# Fitting a minibinder to a macrolide ABC transporter ATP-binding protein

How does a small protein cover a greasy patch that is ringed with charges? That is the problem posed by this site on the macrolide ABC transporter ATP-binding protein of Actinomycetes, where nonpolar side chains lie among glutamates and arginines.

The target sequence: METTQIRIQGVSRIYTSEAETVVAVDSIDFTAQEGEFICLHGASGSGKTTILNLLAGLVEPSSGEITVAGNDLGTMSQENKTKLRRTVVGMVHQDDALIDEFTAVENVALPLEVDETPLDVALTAALHELDRVGLADLAKRFPHQMSGGQRQRVGIARALIGNRKILLADEPTGSLDSRSAQTVYEILSEIAASGVLVIVASHDPECRKYATRVLEVRDGSLLVPAGSAS

The starting minibinder, of 87 residues: MKKFTPEELAILKRFFRQAKKIVNKELKERGLNLSELDPDDPEQPSILAKLILIQRLVRQGIVSDEDFDEEDEEEVTIEEVKKILEQ

Predicted structure:
């Protein structure tokens, strides 16, 4: 049951314009399993966001192969990649992107409603996901009635609904104070412990403390950890 | 069975026309169909809110494609629609 959930083999992403060529990701290789908490650690512009976008199927690799939950992304239509994101791969962004006119539970239910799940079923499932992030009591609150940390936890619940097994988070604590960030990391750690593969792109050194594995990212490459024997 | 006053129905149908125009325009400009919408994408929340409310109106039999036209009308907010639907 503990199968490889993600496999990246020789993947590069290169942007070419008339003026220049930019290598955003430079021939990276790695695998990731259920239940890992992986920190993609690096500075702004190191390639972290591009790596997450490649894993989510939002960006095509220029070369190499990507497999996510047994699916070779290179053979999938855009429609099937979007379906993968609705059912397997959840994403969290630094800006929570909640709908201000919807309550917390209504925001969490959105991925199911887009897939035409009946409203009552979607809201019931959404309440269970909110309970998972410690917000069941705030289910009827609107985003403006919640703190930034609470809004991010709503975003995490939304990204997990539909039994999604992979969570990709791009700077999920970048707008939060240290106490709120700690709560988010603790929740992400519990989510990983439950069998979800969690990958966090962050420049925050605190993320390393919660990770089961740290990948250093610089200039589009994954660096060999200091002190590693080759 | 929920019943709406004539005024409430007019508001809901006006929202449907307005929101459908906006959703159709955004999908065309982005080159997307409905199956390609991504609820986790921070650039899509406005479209998703409108789409979900359109779907609820159609599913409840409040509106149909026959209610759609291209005429410009006064804006109806999502909050107004939710208030009517949730009474």
């Amino acid at each position: 049951m503990e199968t490889t959930q993600i496999r990246i083999q020789g993947v590069s992403r290169i942007y070419t314009s008339e003026a220049e060529t930019v290598v955003a990701v430079d021939s990276i290789d790695f695998t990731a399993q259920e239940g890992e908490f992986i920190c993609l650690h690096g500075a702004s512009g190191s390639g972290k966001t591009t790596i997450l976008n490649l894993l989510a199927g939002l960006v095509e690799p220029s070369s190499g192969e990507i497999t996510v939950a047994g699916n070779d992304l290179g053979t999938m239509s855009q429609e099937n990649k979007t379906k993968l994101r609705r059912t397997v791969v959840g994403m969290v962004h630094q800006d929570d992107a909640l709908i201000d006119e919807f309550t917390a539970v209504e925001n969490v239910a959105l991925p199911l409603e887009v897939d035409e799940t009946p409203l009552d079923v979607a809201l019931t499932a959404a309440l269970h996901e909110l309970d998972r992030v410690g917000l069941a009591d705030l289910a009827k609150r609107f985003p403006h009635q919640m703190s930034g940390g609470q809004r991010q936890r709503v975003g995490i619940a939304r990204a997990l609904i539909g039994n999604r097994k992979i969570l990709l988070a791009d700077e999920p604590t970048g707008s939060l104070d240290s106490r709120s960030a700690q709560t988010v990391y603790e929740i992400l750690s519990e989510i990983a412990a439950s069998g979800v593969l969690v990958i966090v792109a962050s420049h925050d050194p605190e993320c390393r403390k919660y990770a089961t594995r740290v990948l250093e990212v610089r200039d589009g490459s994954l660096l060999v950890p200091a002190g590693s024997a080759s | 069975m929920k019943k709406f006053t004539p005024e409430e129905l007019a508001i809901l149908k006006r929202f449907f026309r307005q929101a459908k125009k906006i959703v159709n325009k955004e999908l065309k400009e982005r080159g997307l169909n409905l199956s390609e919408l991504d609820p986790d994408d921070p650039e899509q929340p406005s479209i998703l809110a409108k789409l979900i409310l359109i779907q609820r109106l159609v599913r409840q039999g409040i509106v149909s494609d026959e209610d759609f036209d291209e005429e410009d009308e006064e804006e109806v907010t999502i909050e107004e629609v939710k208030k009517i639907l949730e009474q």

The binder meets the site with a loop and its second and third helices. All structures and effects on binding here are computed estimates, untested by experiment. Each variant is made from, and compared with, the best design so far: the incumbent.

## The loop and the start of helix 2

Does pairing Glu36Phe in the binder's loop with Leu48Met in helix 2 favor binding or disfavor it? The prediction strongly disfavors it. Glu36 only grazes the target's Gln78, Glu79 and Thr82, and Leu48 its Val114, yet the variant cannot be placed reliably on the target. Such faint contacts do not explain the loss.

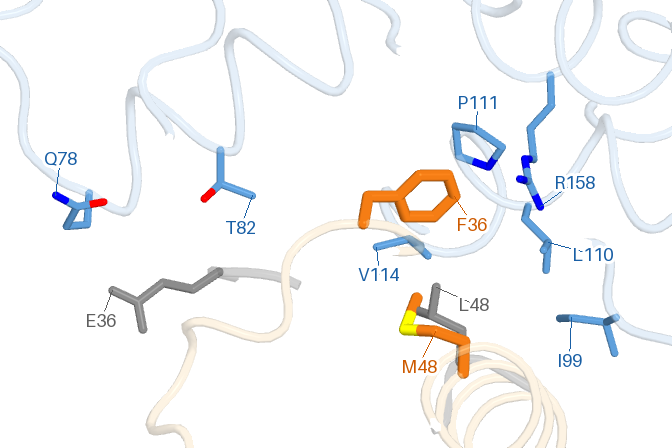
Glu36Phe and Leu48Met laid onto the earlier pose, with old side chains gray, new ones orange, and target residues, including Gln78, Thr82 and Val114, blue. In every panel, a dashed line is a polar contact in that particular model; the discussion ignores those that don't recur across predictions.

Were the loop to carry Asp40Ser, how would the binder fare? Likely on par with the incumbent, which stays. Serine keeps the backbone hydrogen bond to target His93 but gives up aspartate's contacts with Met91 and its salt bridge to Arg164, suggesting that these bring little net benefit.

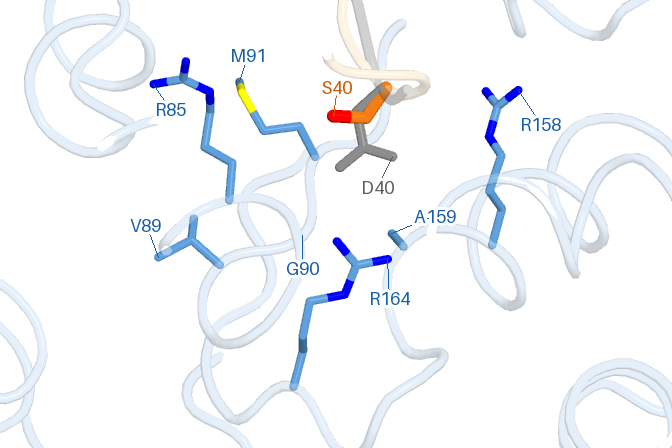
Asp40Ser near target Arg85, Met91 and Arg164.

Suppose we need a binder at least as good as the incumbent: does the loop variant with Glu36Lys and Pro39Leu clear that bar? No, it is predicted to fall short. Glu36 is peripheral, whereas Pro39 rests against target Arg86 and Pro111. Proline may also hold the loop in shape, but the variant has no dependable bound structure, and neither mutation is isolated.

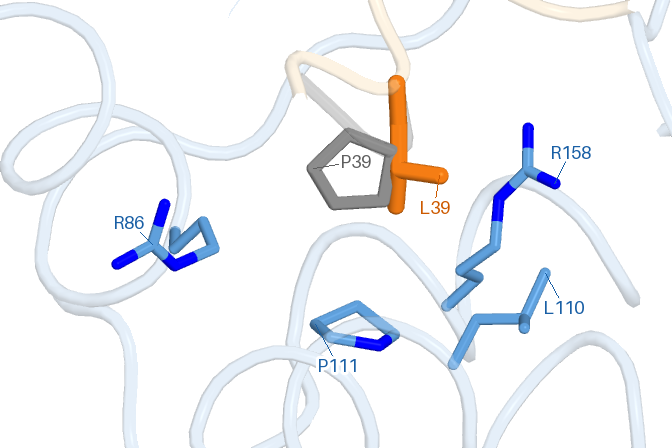
Pro39Leu beside target Arg86, Leu110 and Pro111.

Would Pro45Ala in helix 2 with Ile78Ala in helix 3 be preferred for engaging the target? No, the incumbent is predicted to bind far better. Pro45 lies against target Ala97, and Ile78 against Glu101. Alanines offer less surface to bury, which may be why no convincing complex emerges.

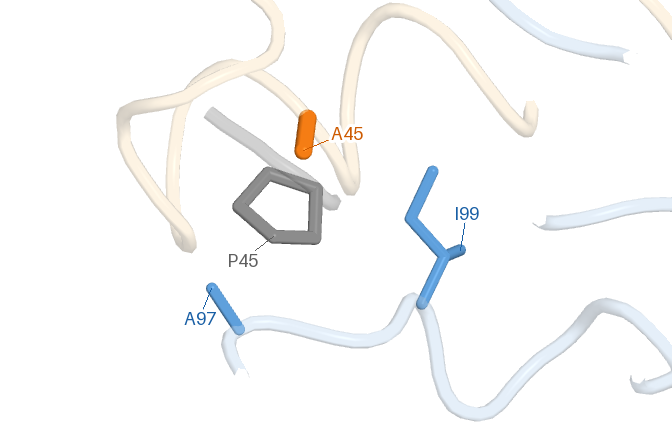
Pro45Ala beside target Ala97 and Ile99.

## Helix 2, the nonpolar patch and its rim

Does Pro45Leu help binding or hinder it? It is predicted to help, and this variant becomes the incumbent. Where proline meets only target Ala97, leucine also reaches Leu98 and Ile99. Binder Pro42 gains contact with target Ala97, and binder Leu48 with target Leu110. The longer nonpolar side chain seems to seat the helix more fully.

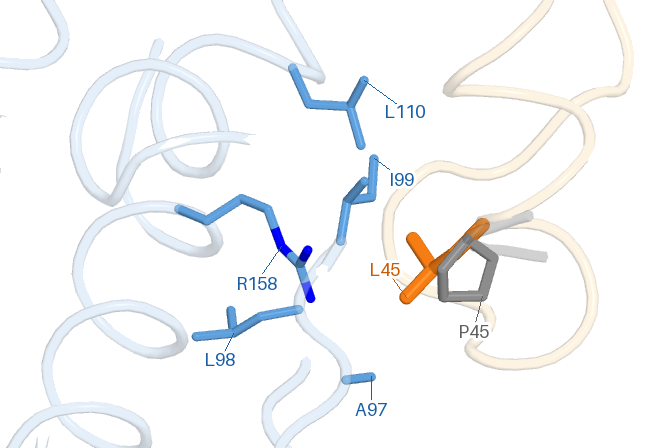
Pro45Leu among target Ala97, Leu98 and Ile99.

How would the binder fare with Arg56Glu, farther along helix 2? Likely worse than the incumbent. Arginine forms salt bridges with target Glu106 and Glu113 and leans on Leu119. Glutamate loses the bridges and scarcely reaches Leu119, and its negative charge is presumably unwelcome among these acids.

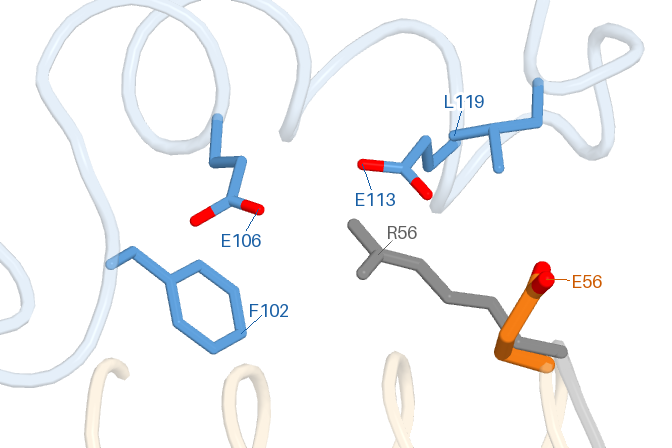
Arg56Glu with target Glu106, Glu113 and Leu119.

Does a variant with Ser35Val in the loop and Arg59Met in helix 2 at least match the incumbent? No, its predicted binding is weaker. Valine still touches target Glu79 but cannot make serine's hydrogen bond to it, and methionine loses arginine's bond to the backbone of target Glu116. Binder Gln55 gains a bond to the backbone of target Glu113, while binder Pro39 loses touch with target Leu110. Either mutation could be responsible.

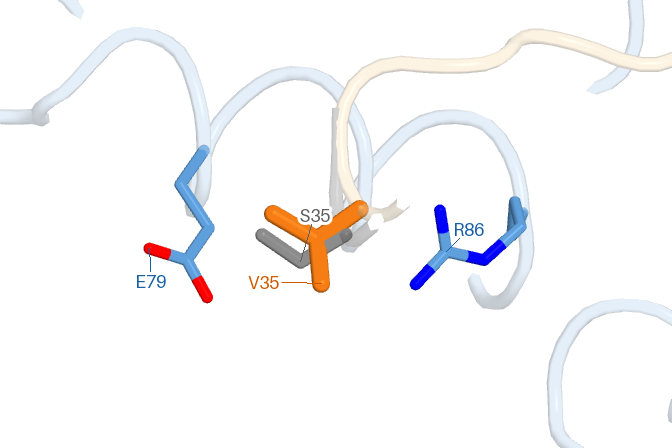
Ser35Val beside target Glu79 and Arg86.

Would Ile52Val, in the middle of helix 2, be preferred over the incumbent? Yes, it is predicted to bind better and is carried forward. Though one carbon smaller, valine keeps isoleucine's contacts with target Phe102, Leu110, Glu113 and Val114, and binder Leu48 now settles against Val114. Perhaps less bulk lets the helix fit more comfortably.

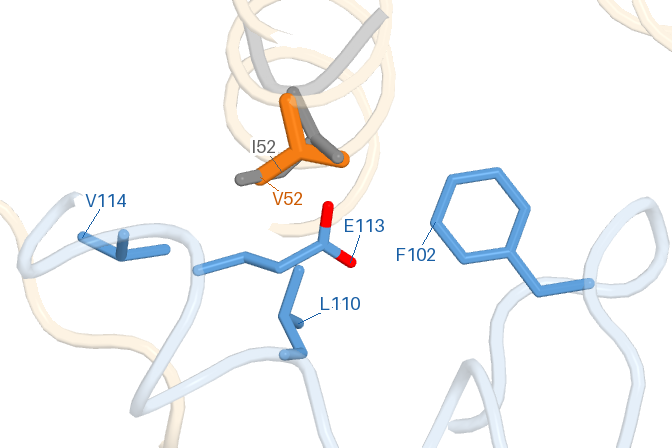
Ile52Val among target Phe102, Leu110, Glu113 and Val114.

## The central contacts and their surroundings

Does Gln18Asn in helix 1, together with Asp40Ser in the loop, favor binding or disfavor it? It favors binding in the model, and both mutations join the incumbent. Position 18 has no lasting contact with the target before or after. Ser40 retains contact with target Met91 and His93 but loses the hydrogen bond to Met91 and the salt bridge to Arg164. Binder Asp38 gains target Thr82, while binder Pro39 and Leu45 lose target Leu110 and Leu98, respectively. These contacts do not explain the gain, and Asp40Ser alone is about neutral in the starting design, so the credit remains unassigned.

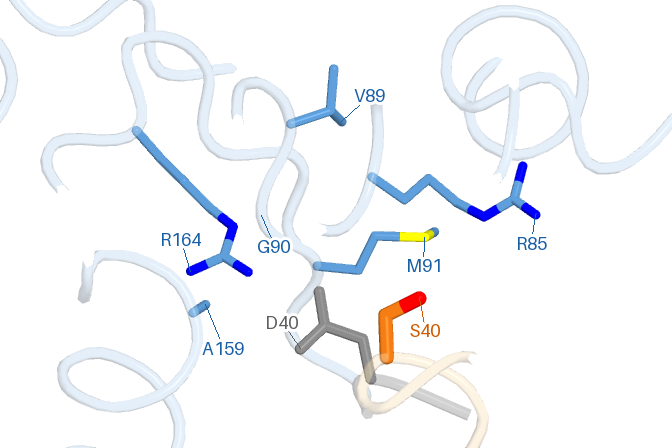
Asp40Ser with target Arg85, Met91 and Arg164.

Were helix 2 to carry Leu45Pro and Val52Ile, how would the binder fare? Likely far worse. Isoleucine keeps valine's partners, but proline only brushes target Ala97, which leucine rests against. Neighboring binder Pro42 and Leu48 lose their hold on target Ala97 and Val114, although new contacts appear elsewhere. The result agrees with the separate gains from the mutations being reversed.

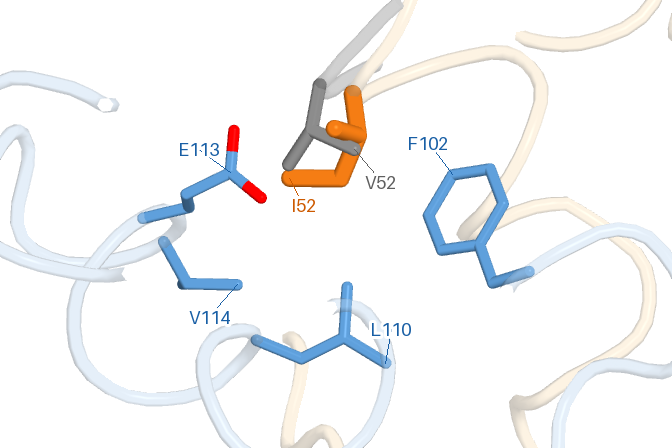
Val52Ile among target Phe102, Leu110, Glu113 and Val114.

Is a variant with Gln55Asn in helix 2 and Ile78Val in helix 3 at least as good as the incumbent? No, it is expected to bind less well. Each side chain loses a carbon. Asn55 gives up glutamine's glancing contact with target Glu113 and Glu116, while Val78 still meets Glu101. These small differences leave the cause unclear.

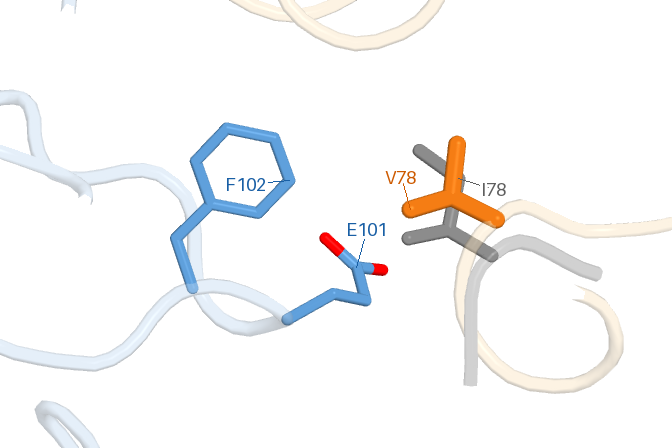
Ile78Val beside target Glu101 and Phe102.

Would Leu48Ile with Arg59Ala, both in helix 2, be the better choice? No; neither design is predicted to bind better, so the incumbent stays. Isoleucine only skims target Leu110 and Val114, where leucine presses on Val114, and alanine drops the hydrogen bond to the backbone of target Glu116. That bond appears dispensable here, which cautions against blaming its loss in the Arg59Met variant.

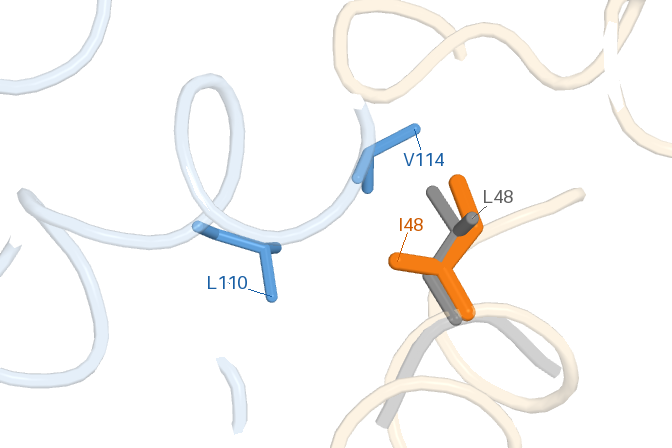
Leu48Ile beside target Leu110 and Val114.

## The acidic edges

Do Glu79Ala and Glu86Asp, in the binder's helix 3, favor binding or disfavor it? Together they are predicted to favor it, and both are kept. Binder position 79 lightly touches target Glu101 before and after, and position 86 remains an acid near target Glu106. Removing one acid and shortening another may ease repulsion, though the contacts show no clear change.

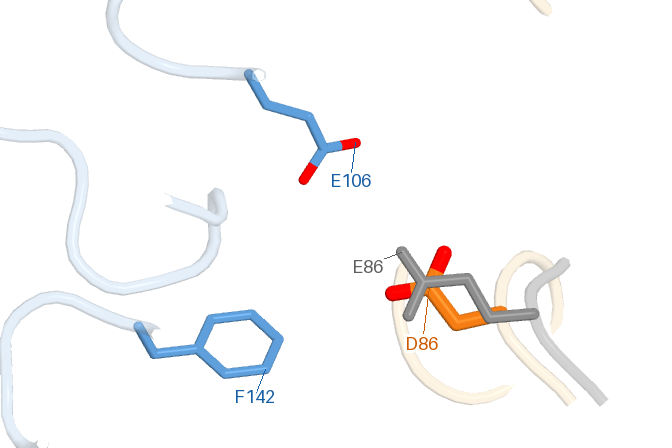
Glu86Asp near target Glu106 and Phe142.

How would the binder do with Leu37Val in the loop and Leu45Arg in helix 2? Likely worse than the incumbent. Valine preserves the backbone hydrogen bond to target Arg86. Arginine keeps target Ala97, adds Ile99 and forms a salt bridge with Asp95, but binder Val52 loses target Val114. Partly burying a charge may cost more than the bridge repays, or branched valine may strain the loop.

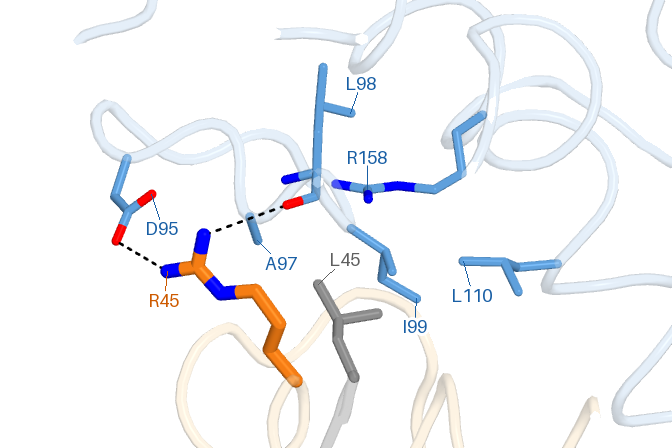
Leu45Arg among target Asp95, Ala97 and Ile99.

With the incumbent as our bar, does Arg56Phe in helix 2 clear it? No, it is predicted to fall far short. The ring keeps contact with target Leu119 but cannot form arginine's salt bridges to Glu106 and Glu113, and binder Pro39 and Val52 lose target Val114. Taken with Arg56Glu, this suggests that the position needs positive charge.

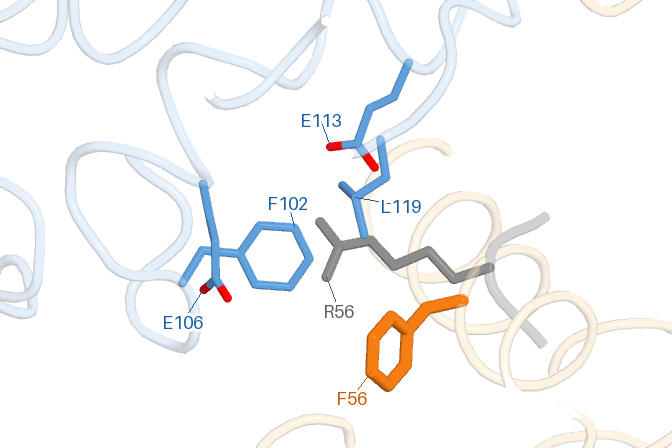
Arg56Phe with target Phe102, Glu106, Glu113 and Leu119.

## The whole interface

The best design carries Gln18Asn, Asp40Ser, Pro45Leu, Ile52Val, Glu79Ala and Glu86Asp. It is predicted to bind far better than the start, through a confidently modeled interface.

Its sequence: MKKFTPEELAILKRFFRNAKKIVNKELKERGLNLSELDPSDPEQLSILAKLVLIQRLVRQGIVSDEDFDEEDEEEVTIAEVKKILDQ

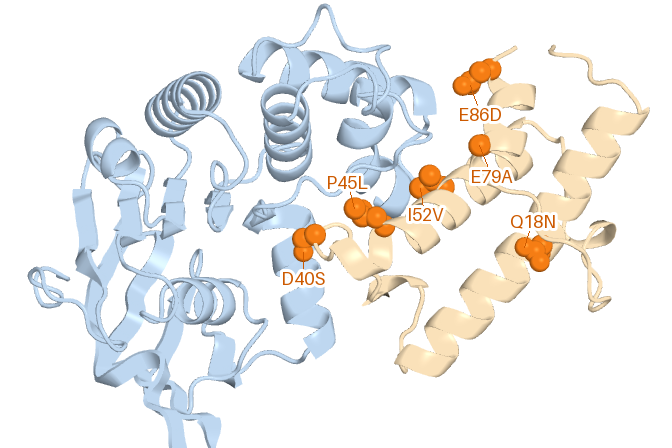
The final complex, with the target pale blue, the binder pale orange, and side chains that differ from the start as orange spheres.

So what does this target want? The predictions favor a helix with a well-fitted nonpolar face: leucine at binder position 45 against target Ala97, and compact valine at 52 against target Phe102, Leu110 and Val114. Binder Ala49 and Leu53, never varied, extend that face. Beside it, the predictions favor arginine at 56, paired with target Glu106 and Glu113.

On one flank, the binder's loop bonds through its backbone to target Arg86 and His93, with Pro39 supplying nonpolar contact. On the other, binder Ile78 and Lys82 meet target Glu101 and Glu106, respectively, and a less acidic helix 3 may help. The salt bridge from binder position 40 and the hydrogen bond from 59 look optional.

The models argue against proline at 45, the bulkier isoleucine at 52, and an acid or aromatic ring at 56. More tentatively, since these come paired with other mutations, they discourage alanine or arginine at 45, shrinking Ile78, and replacing the binder's Ser35, Glu36 or Pro39.